The target was large ribosomal subunit protein eL18 from Archaeoglobus fulgidus.

Target sequence: MRKSNPNLVTLIDVLLSESAKNEAPVWKEVAERLAKPRRLQAEVNVSKIEKYAKPNEYVVVPGKVLGSGSITKPVKVAALSFSEKAASKIREAGGVCMKIEELLKENPKGSGVRLMV

Starting nanobody, numbered sequentially along its chain: DVQLVESGGGLVQPGGSLRLSCAASGFTFSNALMGWFRQAPGKEREFIGAIGRLGGYTYYAVSEKGRFTISRDNSKNTLYLQMNSLRPEDTAVYYCAARVIEQYSPDRVTIKSYWGQGTLVTVSS

Folding the sequences together gives this model.
């Protein structure tokens, strides 16, 4: 990564603080993956979410969610960003698209959150 | 070598105030999330709070909110803990901690934790 994004730097610090406060290893791992150069951050297609996530499960992607494949399960997905196609497919299946900091606020302990890369 | 050295501990009466300092060296201080923990006799180490690298984002354990204030001075490589309205149950060894992002290669990033030796705070009549 050639230069730091101030919003990403703040998100990483927030995740590390919450993981320390709540003894939540998932948020530390998300922070580590987000600290990598952008080209090495996660890119996850909706097809992978369909294959591995359970209905109504929380999934966190430390990167971008892409729209290849299909999804029929209502999955609650947090990510840095979603392609327009991915967001549409997730919402059509009855799922939710959210920012990582929104999921963190909702579930600071990270209980039941599946990390997907 | 990474060093975190706490100071400012001591004996204080209930209701009193104390300011702890943590001098840091051996790493780029502005690249570290800094935090405070404490350990009372016979208990597990307890998180007090943390402050982000940019200084504008602080987290506190709910039980300590309102009495303790964490701050940092990146120009002095120093972390602070201001403790007010102290109670006997605040008696503990207080530890400075750092989480430092270390990059060994473009695809190998890790976050390492470092700890100070601790400073004793005793709240008693």
């Amino acid at each position: 990564m050639r230069k730091s994004n101030p919003n990403l730097v703040t998100l990483i610090d927030v995740l590390l603080s919450e993981s320390a406060k709540n003894e939540a290893p998932v948020w530390k791992e998300v922070a580590e993956r987000l600290a990598k150069p952008r080209r090495l951050q996660a890119e996850v297609n909706v097809s992978k979410i369909e294959k591995y996530a359970k209905p109504n499960e929380y999934v966190v992607v430390p990167g971008k969610v892409l729209g290849s494949g299909s999804i029929t399960k209502p999955v609650k997905v947090a990510a840095l960003s979603f392609s327009e196609k991915a967001a549409s497919k997730i919402r059509e299946a009855g799922g939710v698209c959210m920012k990582i900091e929104e999921l963190l606020k909702e579930n600071p302990k990270g209980s039941g959150v599946r990390l997907m890369v | 070598d990474v060093q975190l050295v706490e100071s400012g501990g001591g004996l204080v009466q209930p209701g009193g105030s104390l300011r702890l300092s943590c001098a840091a060296s051996g790493f780029t201080f502005s690249n570290a999330l800094m935090g405070w923990f404490r350990q009372a006799p016979g208990k597990e180490r307890e998180f007090i709070g943390a402050i982000g690298r940019l200084g504008g984002y602080t987290y506190y354990a709910v039980s300590e909110k309102g009495r303790f204030t964490i701050s940092r001075d990146n120009s002095k490589n120093t972390l602070y803990l201001q403790m007010n309205s102290l109670r006997p149950e605040d008696t503990a060894v207080y530890y400075c901690a750092a989480r430092v992002i270390e990059q060994y290669s473009p695809d190998r990033v890790t976050i390492k934790s470092y700890w100070g030796q601790g400073t004793l705070v005793t709240v008693s009549s």

All structures and binding outcomes here were predicted by a computer model, not measured.

## Mutant 1: positions 99, 107 and 113

Three replacements were made in the binder's CDR3: Arg99 to Lys, Asp107 to Tyr and Ser113 to Gly. Arg99 had hydrogen-bonded to the target's Ser19 and Leu16 backbone, Asp107 had grazed its Lys36 and Leu40, and Ser113 had lacked a steady partner.

The combination was predicted to weaken binding and was dropped. The model could not place this mutant reliably, and no single replacement could be blamed.

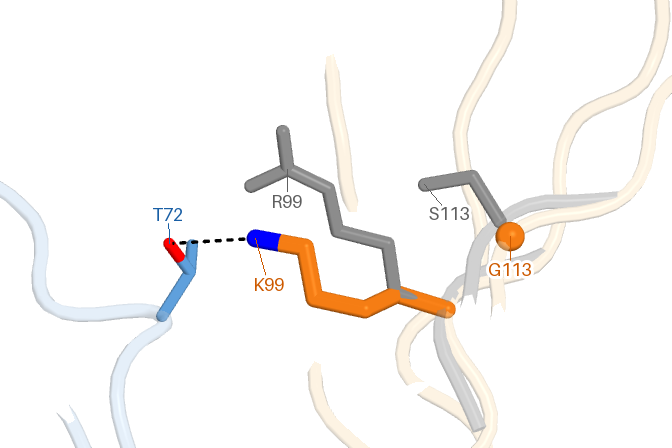
Arg99 to Lys and Ser113 to Gly with target Thr72, the old binder overlaid on the new pose (old side chains gray, new ones orange, target residues blue). The close-ups each come from a single predicted structure, whose polar contacts are dashed; the text follows the consensus of the predictions, so the two can differ.

## Mutant 2: position 111

In CDR3, Ile111 to Phe altered a residue nestled against the target's Leu16, Ala31 and Glu32. This was expected to hurt, so the starting design stood. No dependable pose emerged; the ring may have been too large for the space isoleucine occupied.

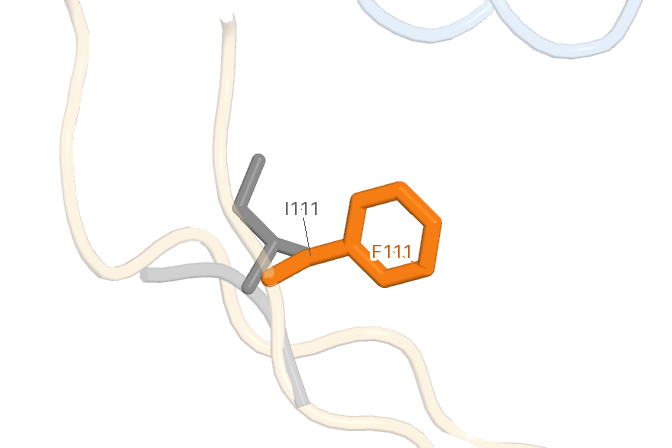
Ile111 to Phe, the old binder overlaid on the new pose, with no target residue near enough to draw.

## Mutant 3: position 50

Ala50 to Tyr enlarged a CDR2 residue that had only brushed target Ser17. It was predicted to be harmless but no improvement, and was not kept.

The tyrosine lay against the target's Ser17 and Ala20, and binder Tyr57 gained a hydrogen bond to Ser17. Binder Tyr59, however, let go of target Ser17 and Glu18, so gains and losses may have cancelled.

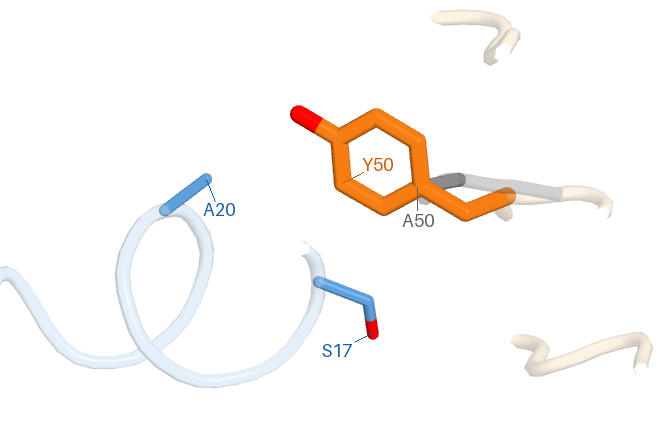
Ala50 to Tyr with target Ser17 and Ala20.

## Mutant 4: positions 53, 59 and 111

This mutant combined Arg53 to Ile and Tyr59 to Phe in CDR2 with Ile111 to Leu in CDR3. Arg53 had formed a salt bridge with target Asp13 and hydrogen-bonded to the target's Val9 backbone. Tyr59 had rested on target Ser17 and Glu18, and Ile111 on Leu16, Ala31 and Glu32.

By the model, it was less likely to bind than the starting design, and it was discarded. Its pose was uncertain. Removing the positive charge beside Asp13 was a plausible cause, but was not tested alone.

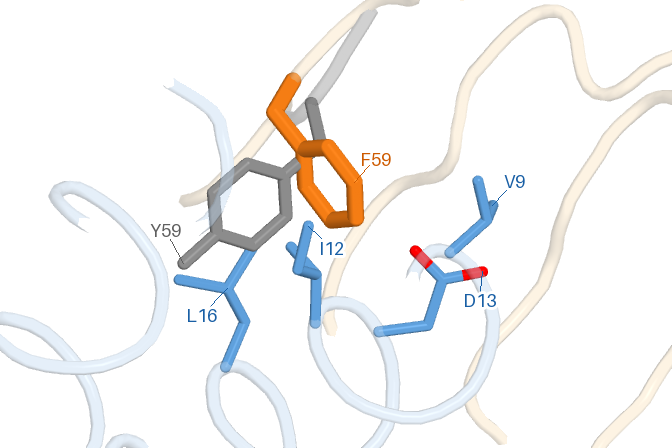
Tyr59 to Phe with target Val9, Ile12, Asp13 and Leu16, the old binder overlaid on the new pose.

## Mutant 5: positions 52, 57 and 99

Gly52 to Ser and Tyr57 to Ser in CDR2 accompanied Arg99 to Phe in CDR3. Gly52 had skimmed target Asp13, Tyr57 had leaned on Val14, and Arg99 had hydrogen-bonded to Ser19 and the Leu16 backbone.

Together they were predicted to strengthen binding greatly, giving the best design so far. Ser52 met target Asp13, Ser57 had no lasting contact, and Phe99 settled on target Ala20. The binder's Phe37 also reached Ala20, and its Ile101 reached Leu16. Nonpolar packing may have suited this helical surface better than arginine's hydrogen bonds, though the credit belonged to the set.

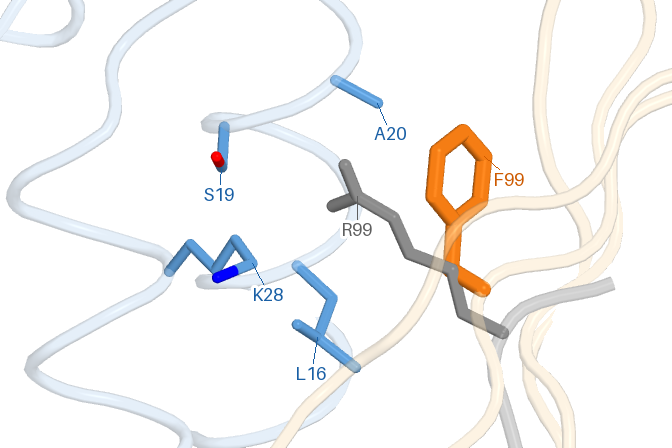
Arg99 to Phe with target Leu16, Ser19, Ala20 and Lys28.

## Mutant 6: position 101

Ile101 to Val shortened the CDR3 side chain that now touched target Leu16. A large destabilization of the complex was predicted, and isoleucine stayed. The model found no convincing pose. Valine is only one carbon smaller, which suggested that packing against Leu16 needed isoleucine's full reach.

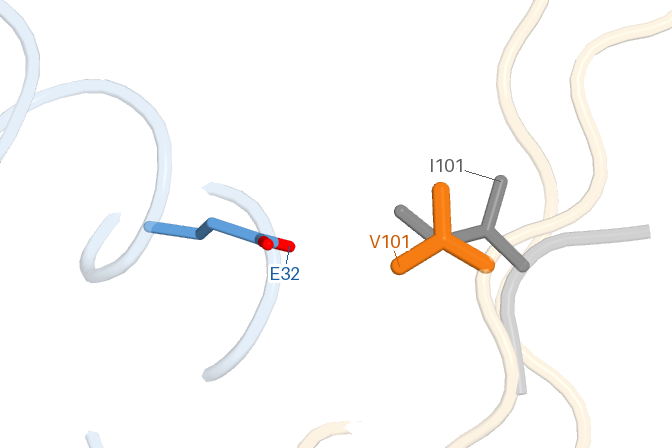
Ile101 to Val with target Glu32, the old binder overlaid on the new pose.

## Mutant 7: position 106

Pro106 to Phe replaced a CDR3 residue that sat against Pro37 in a target loop. It was predicted to be very harmful and was rejected.

The phenylalanine found no steady partner and, although some contacts formed elsewhere, binder Val109 left target Ala35. Proline restricts the backbone and may have held CDR3 in a shape that fitted the target.

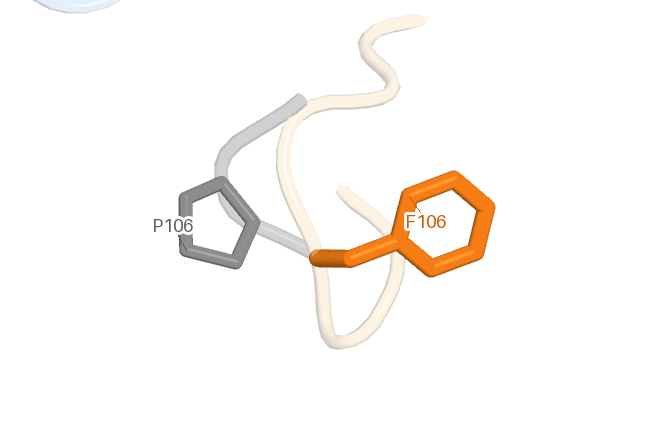
Pro106 to Phe, the old binder overlaid on the new pose, with no target residue within drawing range.

## Mutant 8: position 50

Ala50 to Asn put an amide where alanine had lightly touched target Ser17. The model made this mutant far less likely to bind than the best design so far, so alanine remained.

No reliable pose explained the result. Tyrosine had been tolerated in the starting design, so size alone seemed an unlikely cause; burying an amide without hydrogen-bond partners was one possibility.

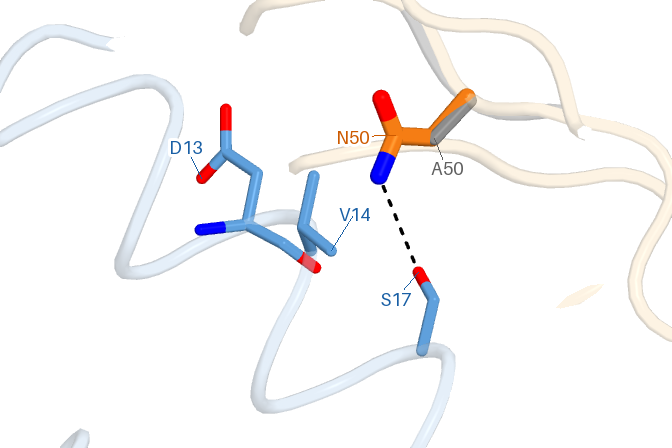
Ala50 to Asn with target Asp13, Val14 and Ser17, the old binder overlaid on the new pose.

## Mutant 9: position 107

Asp107 to Tyr was now made alone, where aspartate had only glancing contact with the target's Lys36 and Leu40. The replacement was predicted to be helpful and was carried forward.

Tyr107 packed against Leu40, whose nonpolar side chain probably suited a ring better than a carboxylate. This hinted that the other replacements had caused the setback in mutant 1, although the surrounding sequence had since changed.

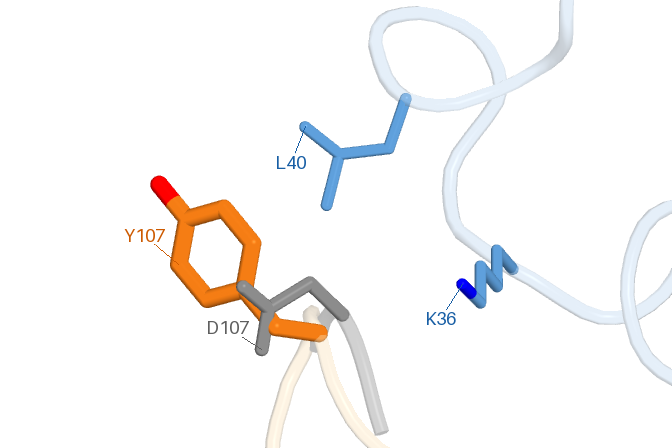
Asp107 to Tyr with target Lys36 and Leu40.

## Mutant 10: positions 31, 103 and 109

Asn31 to Glu in CDR1 was combined with Gln103 to Tyr and Val109 to Ile in CDR3. Asn31 had made no consistent contact, Gln103 had just reached target Pro37, and Val109 had pressed against target Ala35 and Lys36.

The set was expected to hurt badly and was abandoned. Glu31 grazed target Met1, Tyr103 lay on Arg2, and Ile109 kept valine's partners. The binder's Glu44 came close to target Glu23, a possible repulsion, but the contacts singled out none of the replacements.

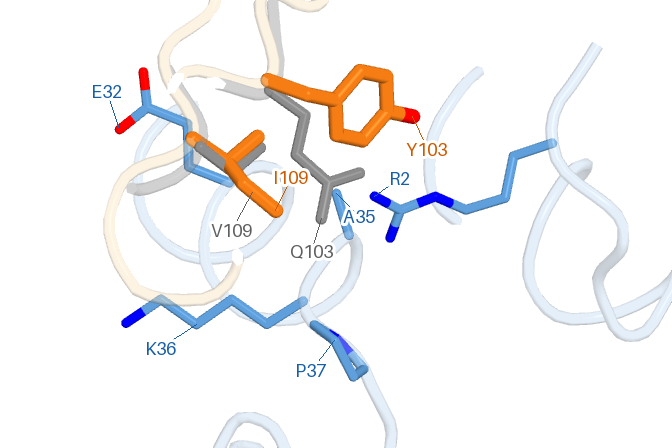
Val109 to Ile and Gln103 to Tyr with target Arg2, Glu32, Ala35, Lys36 and Pro37.

## Mutant 11: position 113

Ser113 to Asp added a negative charge at a CDR3 position with no regular target contact. It was predicted to stabilize the complex, and this mutant became the best design so far.

Asp113 formed a salt bridge with Lys28 on a target helix, while the binder's framework Phe47 gained contact with target Ala20. The charge pairing, which serine could not offer, was the likely benefit.

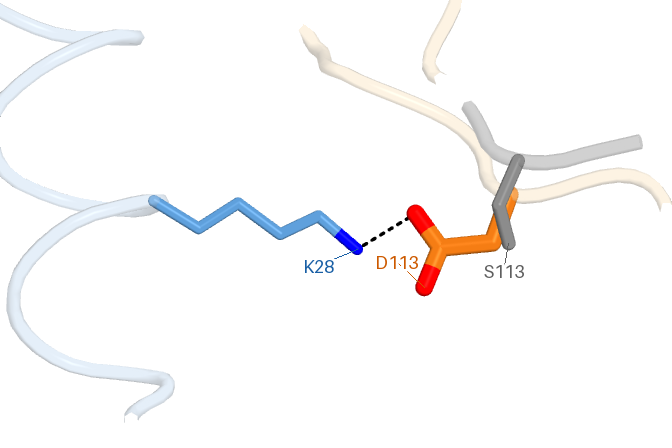
Ser113 to Asp with target Lys28.

## Mutant 12: position 107

Tyr107 to Trp enlarged a residue that lay on target Leu40 and hydrogen-bonded through its own backbone to target Lys36. Predicted binding was about the same, and tyrosine was retained.

Tryptophan preserved both interactions, while nearby binder Pro106 lost touch with target Pro37. Either ring seemed sufficient to cover Leu40.

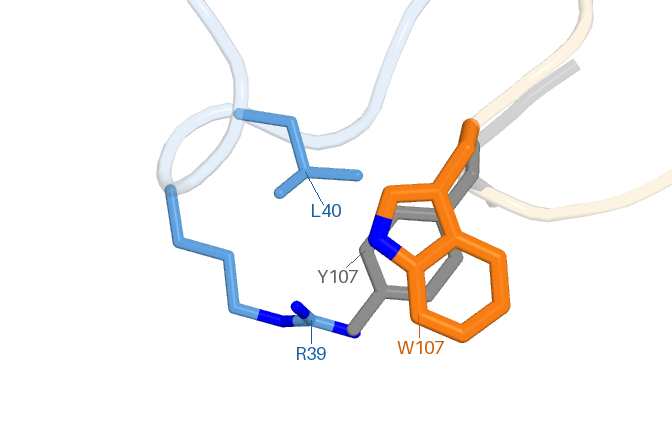
Tyr107 to Trp with target Arg39 and Leu40.

## Mutant 13: position 109

Val109 to Ile, by itself, added a carbon to the side chain facing the target's Ala35 and Lys36. It was predicted to weaken binding sharply, and valine was kept.

The binder could not be positioned with confidence. Valine may have already filled the available room, and this replacement could have been enough to account for the result of mutant 10.

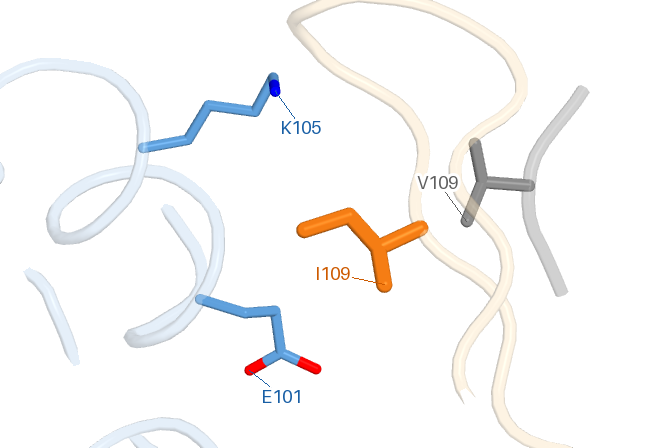
Val109 to Ile with the target's Glu101 and Lys105, the old binder overlaid on the new pose.

## Mutant 14: position 106

Pro106 to Tyr exchanged the proline resting on target Pro37 for a phenol ring. The prediction was that this would be harmful, so proline stayed.

Tyr106 packed against the target's Pro37 and Leu40 and hydrogen-bonded to its Arg39. These contacts may have partly offset the loss of proline's rigidity, which would explain why tyrosine fared less badly than phenylalanine.

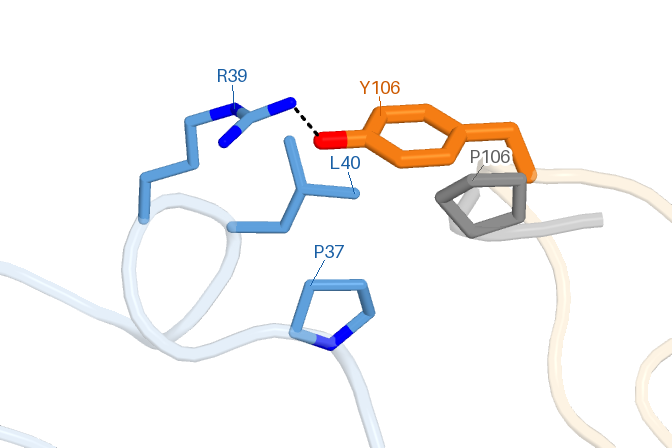
Pro106 to Tyr with target Pro37, Arg39 and Leu40.

## Mutant 15: position 52

Ser52 to Gly restored the starting residue, removing a side chain that touched target Asp13. The reversal was expected neither to help nor to hurt, and was not adopted.

Glycine made only faint contact, but the backbone of binder Arg53 regained a hydrogen bond to Asp13, perhaps in compensation. The gain in mutant 5 therefore probably came from Arg99 to Phe, Tyr57 to Ser or both.

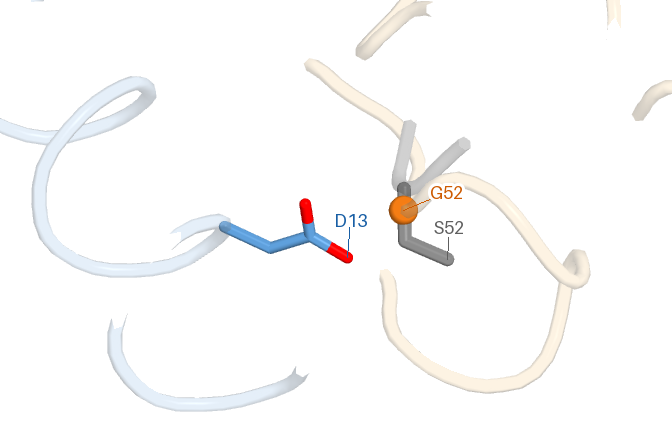
Ser52 to Gly with target Asp13.

## What the predictions favored

The best design overall was mutant 11, which carried Gly52 to Ser, Tyr57 to Ser, Arg99 to Phe, Asp107 to Tyr and Ser113 to Asp. By the model, it was far more likely to bind than the starting design, and its interface was predicted with confidence.

Final sequence: DVQLVESGGGLVQPGGSLRLSCAASGFTFSNALMGWFRQAPGKEREFIGAISRLGGSTYYAVSEKGRFTISRDNSKNTLYLQMNSLRPEDTAVYYCAAFVIEQYSPYRVTIKDYWGQGTLVTVSS

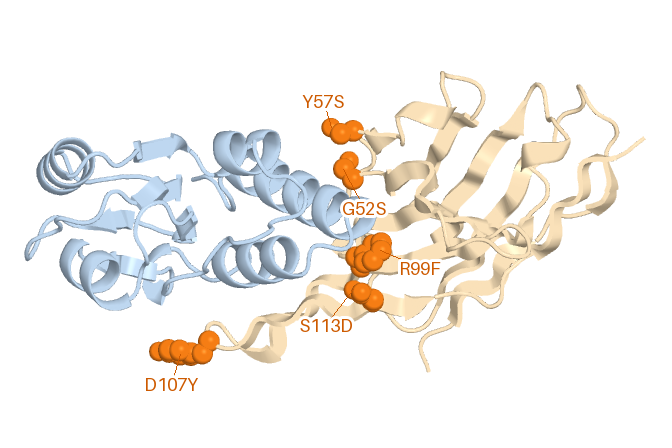
The whole final complex, with the target pale blue, the binder pale orange and side chains that differ from the start as orange spheres.

The predictions favored closely fitted nonpolar side chains in CDR3: Phe99 on target Ala20, Ile101 on Leu16, Val109 on Ala35 and Lys36, and Ile111 among Leu16, Lys28, Ala31 and Glu32. They also favored proline at 106 against target Pro37, an aromatic ring at 107 over Leu40, and an acid at 113 opposite Lys28. Outside CDR3, the binder's Leu33, Phe47 and Tyr59 lined the target's helical stretch from Asp13 to Lys21, and its Arg53 paired with Asp13, though none was varied alone.

The replacements to avoid, by these predictions, were those that shortened Ile101, enlarged Val109 or Ile111, swapped Pro106 for an aromatic residue, or put asparagine at 50. Positions 52 and 107 allowed some latitude in size, whereas at 101 and 109 a difference of one carbon greatly weakened predicted binding.